# A helical minibinder against a YrhC-like protein

Target, a YrhC-like protein from Bacillaceae: MDAKELQAKIQDYTRYAMILTTVSAFLYIGVAFQHAGKEALQIYTMMGTTVIMLSGAVFFVLRARKLKKLMQEQDD

Starting binder, 76 residues: EEEEEEEEERELNRFLRSYLEHQKAILRKTAERIEAEAAAARARGEPPPEEERIVAILVEIGRVHVALDEELIELL

This is the structural model for those sequences.
Amino acid sequence: MDAKELQAKIQDYTRYAMILTTVSAFLYIGVAFQHAGKEALQIYTMMGTTVIMLSGAVFFVLRARKLKKLMQEQDD
Amino acid sequence: EEEEEEEEERELNRFLRSYLEHQKAILRKTAERIEAEAAAARARGEPPPEEERIVAILVEIGRVHVALDEELIELL
Repeated sequence: MDAKELQAKIQDYTRYAMILTTVSAFLYIGVAFQHAGKEALQIYTMMGTTVIMLSGAVFFVLRARKLKKLMQEQDD
Repeated sequence: EEEEEEEEERELNRFLRSYLEHQKAILRKTAERIEAEAAAARARGEPPPEEERIVAILVEIGRVHVALDEELIELL
């Protein structure tokens, strides 16, 4: 895998993670304003979905960081 | 030309950094509000155990989310 392909993957993973954090941000803000007035099941469902989205974002961030470190090692 | 595509990507990344900074700020303020409301409830004496658990989870989700936004800004 050459350096251009690595850079493209790093950008893709970063952008995938940003999409997931954006969805997570809307859910988080929604839960924060609504948790006092909603049923417990509904609130735990919204928090669970937020956590799943953030877990996906973590996965893509870690992939992007790993590829960035590999690129830096190749240049050295 | 590839030069025009590279310039568009740089402009997009600058926009995305600004977007992530705003998202991070909103998430910090939201988490601070949740903590302040919880502190006020504790000062009144007796928050329900279920509400304390929801607040603790929401605070931790907010901290993870802000950390991810910071990592994404550095990847851009």

The site is helical and largely nonpolar. The binder's first helix lies along target Met18, Ala25, Ile29 and Phe33, and its second along target Met47, Leu54 and Val61. Target Tyr28 meets both helices, while target Thr21 and Ser24 offer hydrogen bonds amid the hydrocarbon.

All structures and effects described here come from computational prediction, and none is measured.

## Leu12→Glu/His65→Asn

Leu12→Glu/His65→Asn is predicted to make the design bind better. In the first helix, Leu12 only grazes target Arg15, whereas glutamate forms a salt bridge with it. In the second, the smaller Asn65 gives up histidine's contacts with target Thr21 and Ala25 but still hydrogen-bonds to target Ser24. Binder Gln23 takes over the bond to the target's Thr21 backbone. Either replacement could be responsible, and both are carried forward.

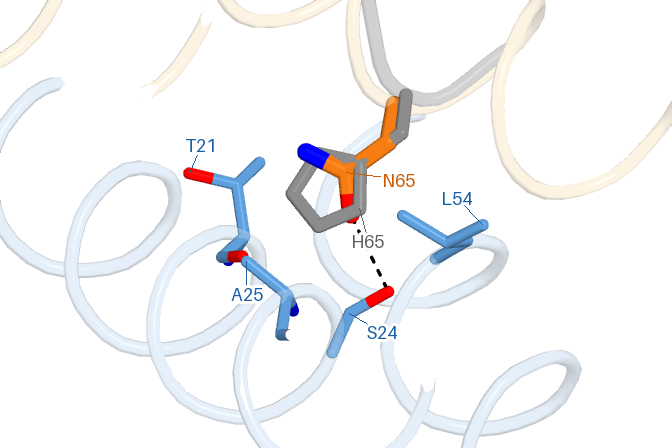
His65→Asn, with the old side chain gray, the new one orange, and target Thr21, Ser24, Ala25 and Leu54 blue. Here and below, any dashes link polar atoms that lie close in one sampled model; the discussion ignores those that don't recur across predictions.

## Leu16→Val/Leu27→Pro/Leu75→Asn

Once Leu16→Val/Leu27→Pro/Leu75→Asn is made, the modelled interaction is severely undermined. The three leucines normally cover target Met18, Ala25 and Tyr28, and Ala64 and Arg65, respectively. The variant cannot be placed reliably. Proline, which lacks the backbone hydrogen a helix needs, is a likely cause, though its effect is not isolated.

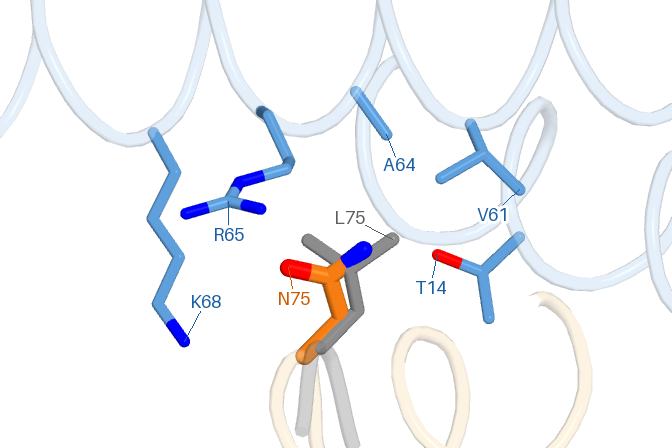
Leu75→Asn with target Val61, Ala64 and Arg65.

## Ile61→Thr/Glu71→Asp

If the binder carries Ile61→Thr/Glu71→Asp, it is expected to bind less strongly. Ile61, in the second helix, spans target Tyr28, Met47 and Val51, but the smaller, polar threonine reaches only the tyrosine. Asp71 preserves the salt bridge to target Arg65, so lost nonpolar packing seems the better explanation.

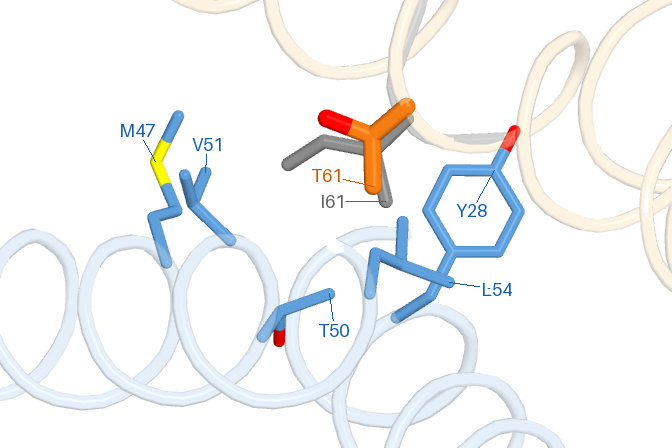
Ile61→Thr with target Tyr28, Met47 and Val51.

## Leu16→Tyr/Arg33→Leu

In the model, binding after Leu16→Tyr/Arg33→Leu stays about level with the best design so far. Tyr16 rests on target Met18 as leucine does, and Leu33 takes arginine's place against target Phe33. These first-helix contacts appear to accept quite different side chains. Neither replacement is kept.

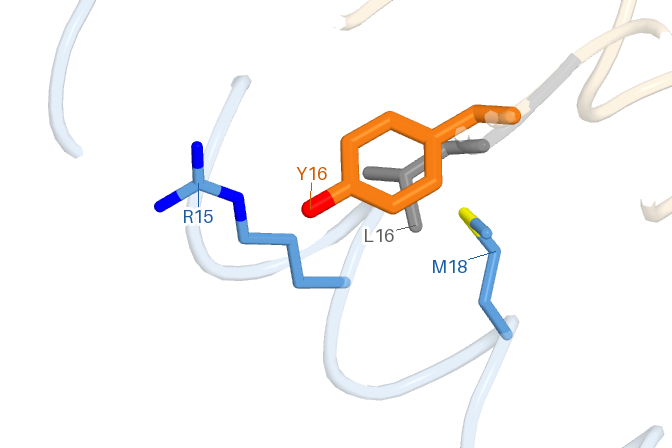
Leu16→Tyr with target Arg15 and Met18.

## Arg33→Gln/Glu37→Asp

The variant Arg33→Gln/Glu37→Asp gives roughly unchanged predicted affinity and is set aside. Gln33 only brushes target Phe33, and the shorter Asp37 loses glutamate's faint contact with target Ala32 and His35. This end of the first helix seems to contribute little.

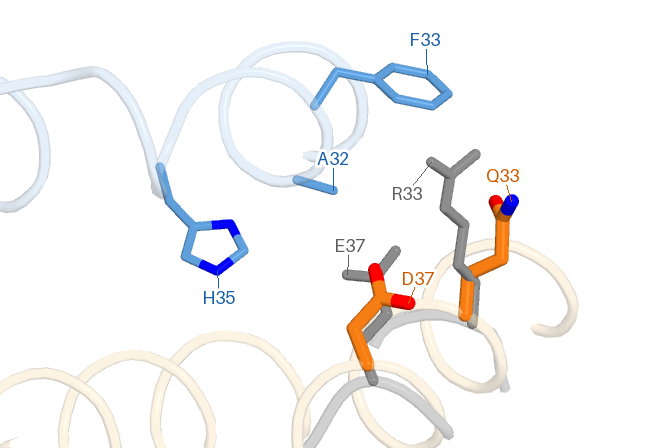
Arg33→Gln/Glu37→Asp with target Ala32, Phe33 and His35.

## Glu9→Met/Leu16→Ile/Glu74→Asn

Glu9→Met/Leu16→Ile/Glu74→Asn makes little difference to computed binding and is not retained. Binder position 9 shifts from target Gln11 to Gln7, Ile16 stays on target Met18, and position 74 remains at the fringe of target Lys68. A new salt bridge from binder Glu5 to target Lys4 may offset packing lost by binder Leu20 and Leu76.

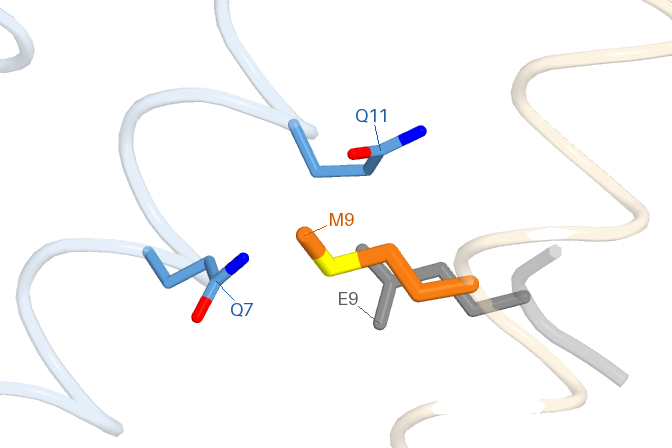
Glu9→Met with target Gln7 and Gln11.

## Leu27→Met/Gly62→Ile

With Leu27→Met/Gly62→Ile in place, the predicted interaction is greatly weakened. Met27 keeps leucine's contacts with target Ala25 and Tyr28, and Ile62 presses on that tyrosine, which glycine scarcely reaches. Binder Asn65 also gains contact with it, but binder Tyr19 and Gln23 lose contacts around target Thr21 and Thr22. Bulk at position 62 may wedge the helices out of position, although methionine could share the blame.

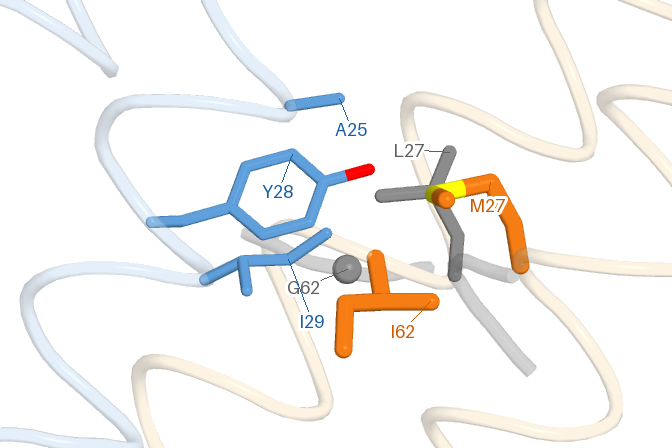
Leu27→Met/Gly62→Ile with target Ala25, Tyr28 and Ile29.

## Ile54→Asn/Leu58→His/Leu68→Met

If Ile54→Asn/Leu58→His/Leu68→Met is introduced, the design is expected to bind far less strongly. Binder Ile54 and Leu58 ordinarily cover a patch including target Val31, Ile43 and Met47, while Leu68 sits against target Leu54, Val58 and their neighbours. No dependable arrangement emerges for the variant. Polar groups plausibly suit the first patch poorly, since they must shed water with few hydrogen bonds in return.

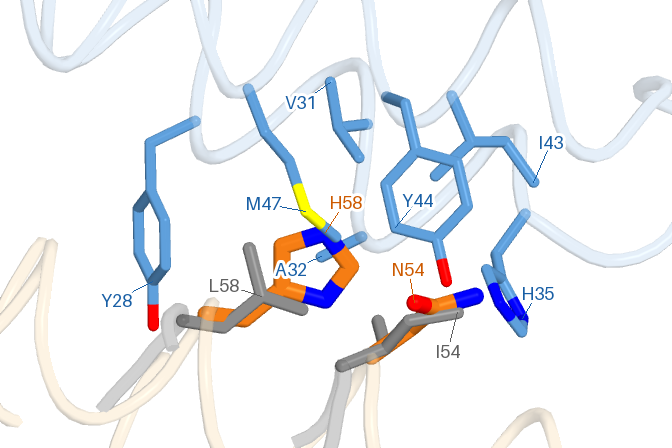
Ile54→Asn/Leu58→His with target Tyr28, Val31, His35, Ile43 and Met47.

## Leu68→Tyr/Glu71→Arg

According to the model, binding after Leu68→Tyr/Glu71→Arg moves sharply downward. Binder Leu68 normally nestles among target Thr21, Leu54, Ala57, Val58 and Val61, and Glu71 pairs with target Arg65. The new contacts are uncertain, but tyrosine may be too large for the hollow, and arginine would set like charges together.

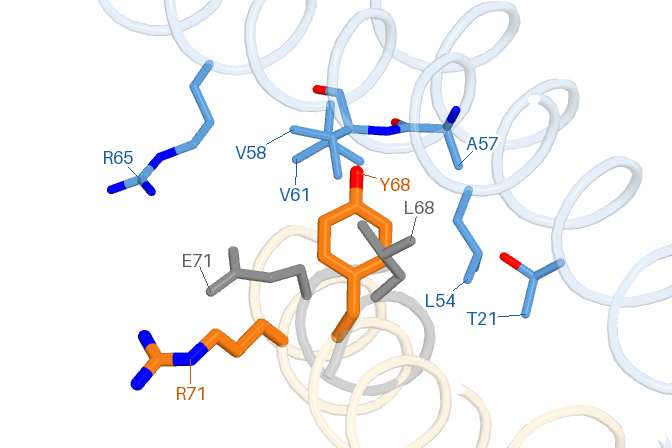
Leu68→Tyr/Glu71→Arg with target Thr21, Leu54, Val58, Val61 and Arg65.

## Glu51→Asp/Leu58→Phe/Leu75→His

The variant Glu51→Asp/Leu58→Phe/Leu75→His brings a loss of predicted affinity. Asp51 drops the hydrogen bond to target His35, and His75 keeps target Ala64 but releases Arg65. Phe58 has the same partners as leucine, yet nearby binder Ile54 and Ile57 lose packing, perhaps because the ring lifts this stretch of the second helix. Any of the three could contribute.

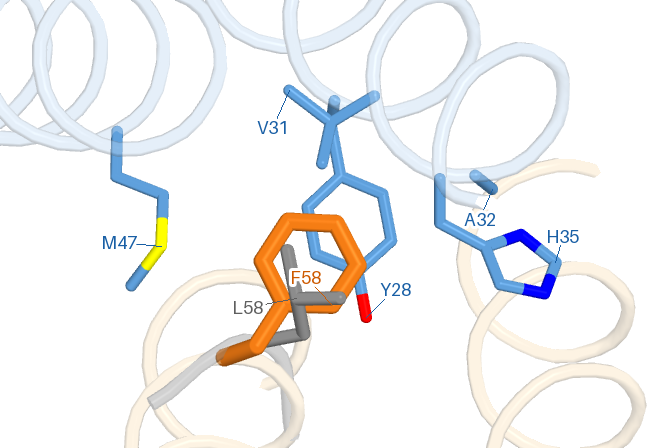
Leu58→Phe with target Tyr28, Val31 and Met47.

## Glu4→Pro/Ala31→Val/Val55→Leu

Glu4→Pro/Ala31→Val/Val55→Leu makes the design bind better in the prediction, and all three replacements are carried forward. Val31, in the first helix, settles against target Tyr28, which alanine only skims. Leu55 comes just within reach of target His35, whose hydrogen bond passes from binder Glu51 to Glu37. Position 4 has no lasting contact before or after. Fuller burial of the tyrosine is a reasonable explanation, but valine is not tested alone.

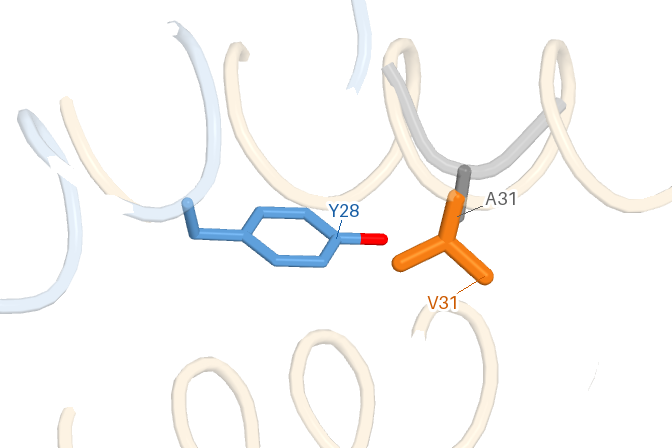
Ala31→Val with target Tyr28.

## Ile61→Phe/Leu75→Ser

Once Ile61→Phe/Leu75→Ser is made, the computed interaction is much weaker than in the best design so far. There, binder Ile61 fits among target Tyr28, Met47, Thr50 and Val51, and Leu75 covers target Ala64 and Arg65. The variant has no trustworthy placement. A rigid ring may crowd the first site, while serine would leave the second exposed.

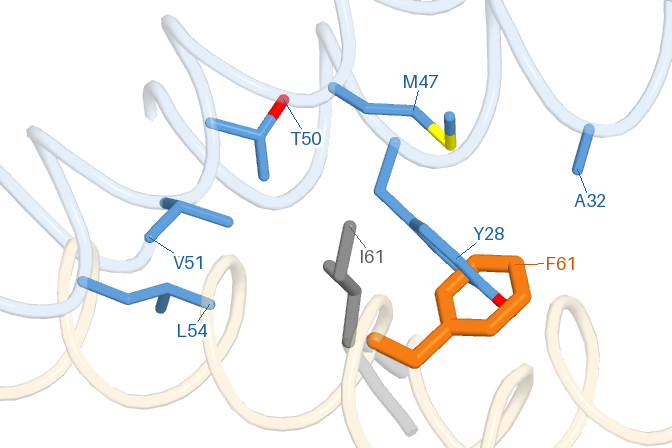
Ile61→Phe, laid onto the earlier design's pose, with target Tyr28, Met47, Thr50 and Val51.

## Glu9→Asp/Val59→Ile/Glu71→Gln

If edited by Glu9→Asp/Val59→Ile/Glu71→Gln, the design is predicted to bind about as strongly. Asp9 loses touch with target Gln11, and position 59 stays marginal to target Tyr28. Gln71 exchanges the salt bridge with target Arg65 for a hydrogen bond, suggesting that a neutral acceptor suffices. The variant is not adopted.

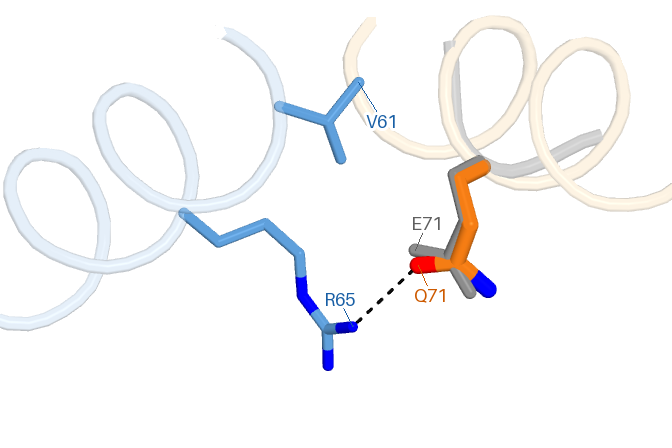
Glu71→Gln with target Val61 and Arg65.

## Leu16→Asn/Ile57→Glu

Modelled binding after Leu16→Asn/Ile57→Glu moves neither clearly up nor down, and the pair is left behind. Asn16 still lies on target Met18, and Glu57 on target Met47. Both positions may be open enough for a side chain's carbons to touch methionine while its polar end stays in water.

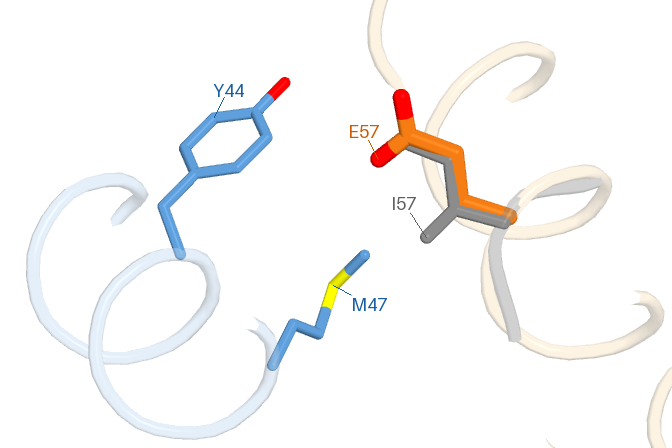
Ile57→Glu with target Tyr44 and Met47.

## Arg33→Gly/Glu71→Asn/Glu74→Lys

The variant Arg33→Gly/Glu71→Asn/Glu74→Lys is near parity in predicted affinity and is not kept. Gly33 gives up contacts with target Phe33 and the Ala32 backbone, which again suggests a dispensable position. Asn71 hydrogen-bonds to target Arg65 in place of the salt bridge, and position 74 hardly meets target Lys68 with either charge.

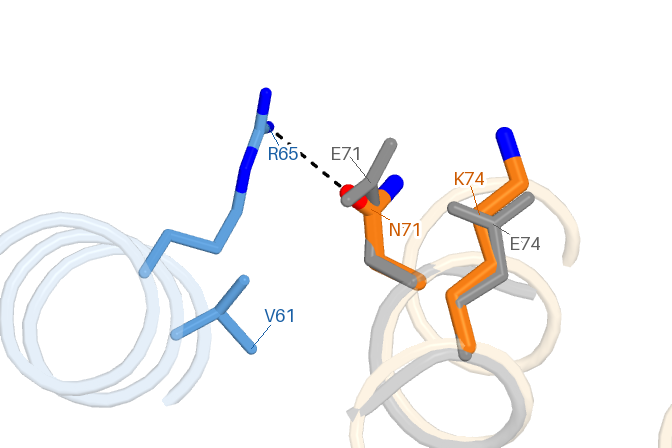
Glu71→Asn/Glu74→Lys with target Val61 and Arg65.

## Glu12→Asp/Asn65→Arg/Leu68→Lys

Glu12→Asp/Asn65→Arg/Leu68→Lys is predicted to make the design bind far worse. The original residues supply the salt bridge to target Arg15, hydrogen bonds to target Ser24 and the Ala25 backbone, and packing around target Leu54. What replaces these is unclear, because the complex cannot be modelled with confidence. Burying two long cations in a close, uncharged part of the site is probably costly.

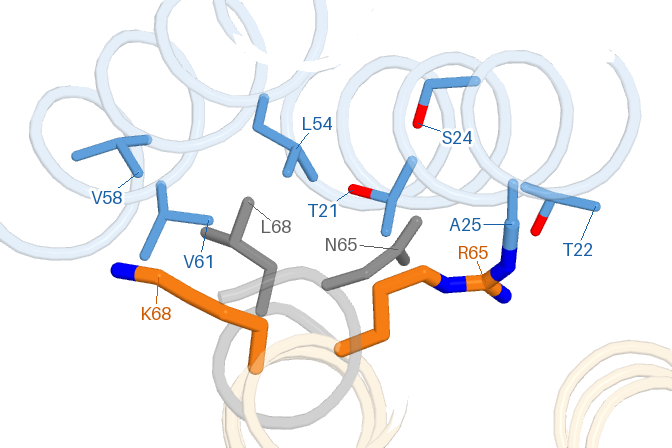
Asn65→Arg/Leu68→Lys with target Thr21, Ser24, Ala25, Leu54 and Val58.

## Glu3→Pro/Glu9→Gln/Leu16→Trp

Once Glu3→Pro/Glu9→Gln/Leu16→Trp is made, the predicted interaction is strengthened, and all three replacements are kept. Gln9 stays against target Gln11 but moves its hydrogen bond to target Arg15. Trp16 offers a broader face than leucine to target Met18, which binder Leu76 now also reaches. Position 3, in the opening loop, still makes no lasting contact. Better cover of the methionine may help, but the variant containing Tyr16 shows no gain, and the contacts do not settle the cause.

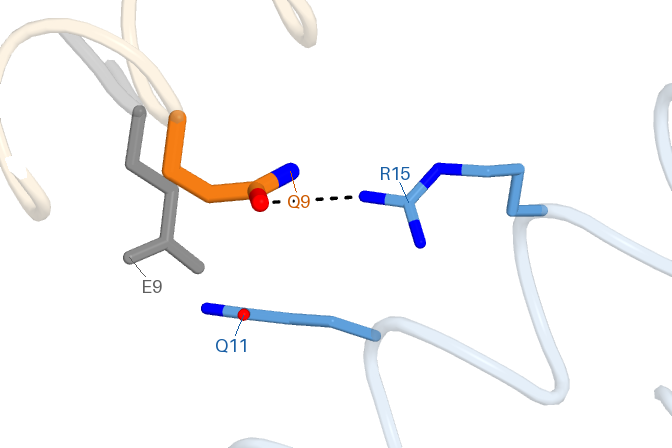
Glu9→Gln with target Gln11 and Arg15.

## The resulting design

The best design overall: EEPPEEEEQREENRFWRSYLEHQKAILRKTVERIEAEAAAARARGEPPPEEERILAILVEIGRVNVALDEELIELL

It carries Glu3→Pro/Glu4→Pro/Glu9→Gln/Leu12→Glu/Leu16→Trp/Ala31→Val/Val55→Leu/His65→Asn. Its interface is modelled with confidence, and its predicted binding is far better than that of the starting binder.

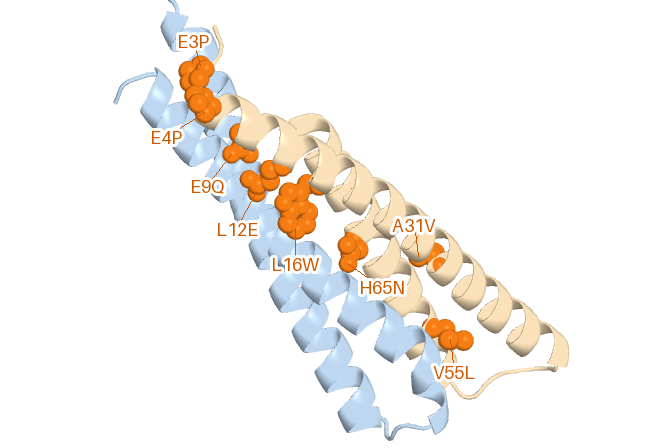
The whole final complex, with the target pale blue, the binder pale orange and the side chains that differ from the start as orange spheres.

## What the target asks of a binder

The predictions favor a core of medium-sized aliphatic side chains: binder Leu27, Val31, Leu58 and Ile61 around target Tyr28, Ile54 beside target Ile43, and Leu68 against target Leu54 and Val58. Within this core they favor glycine at binder position 62 and a compact hydrogen-bonding residue, asparagine, at 65, facing target Ser24. Binder Leu75 is prudent to keep, since every variant replacing it fares worse, although it has no clear contact in the final model.

Toward the edges, the favored design sets Gln9 and Glu12 against target Arg15, and Trp16 on target Met18. Binder position 71 can meet target Arg65 with glutamate or a neutral amide, and binder positions 16, 33, 57 and 74 tolerate changes in chemistry.

Because the replacements come in groups, these preferences remain inferences. The predictions argue against proline in the midst of a contacting helix, added bulk at binder position 62, aromatic or polar residues at 58, 61 and 68, and positive charge at 65, 68 or 71.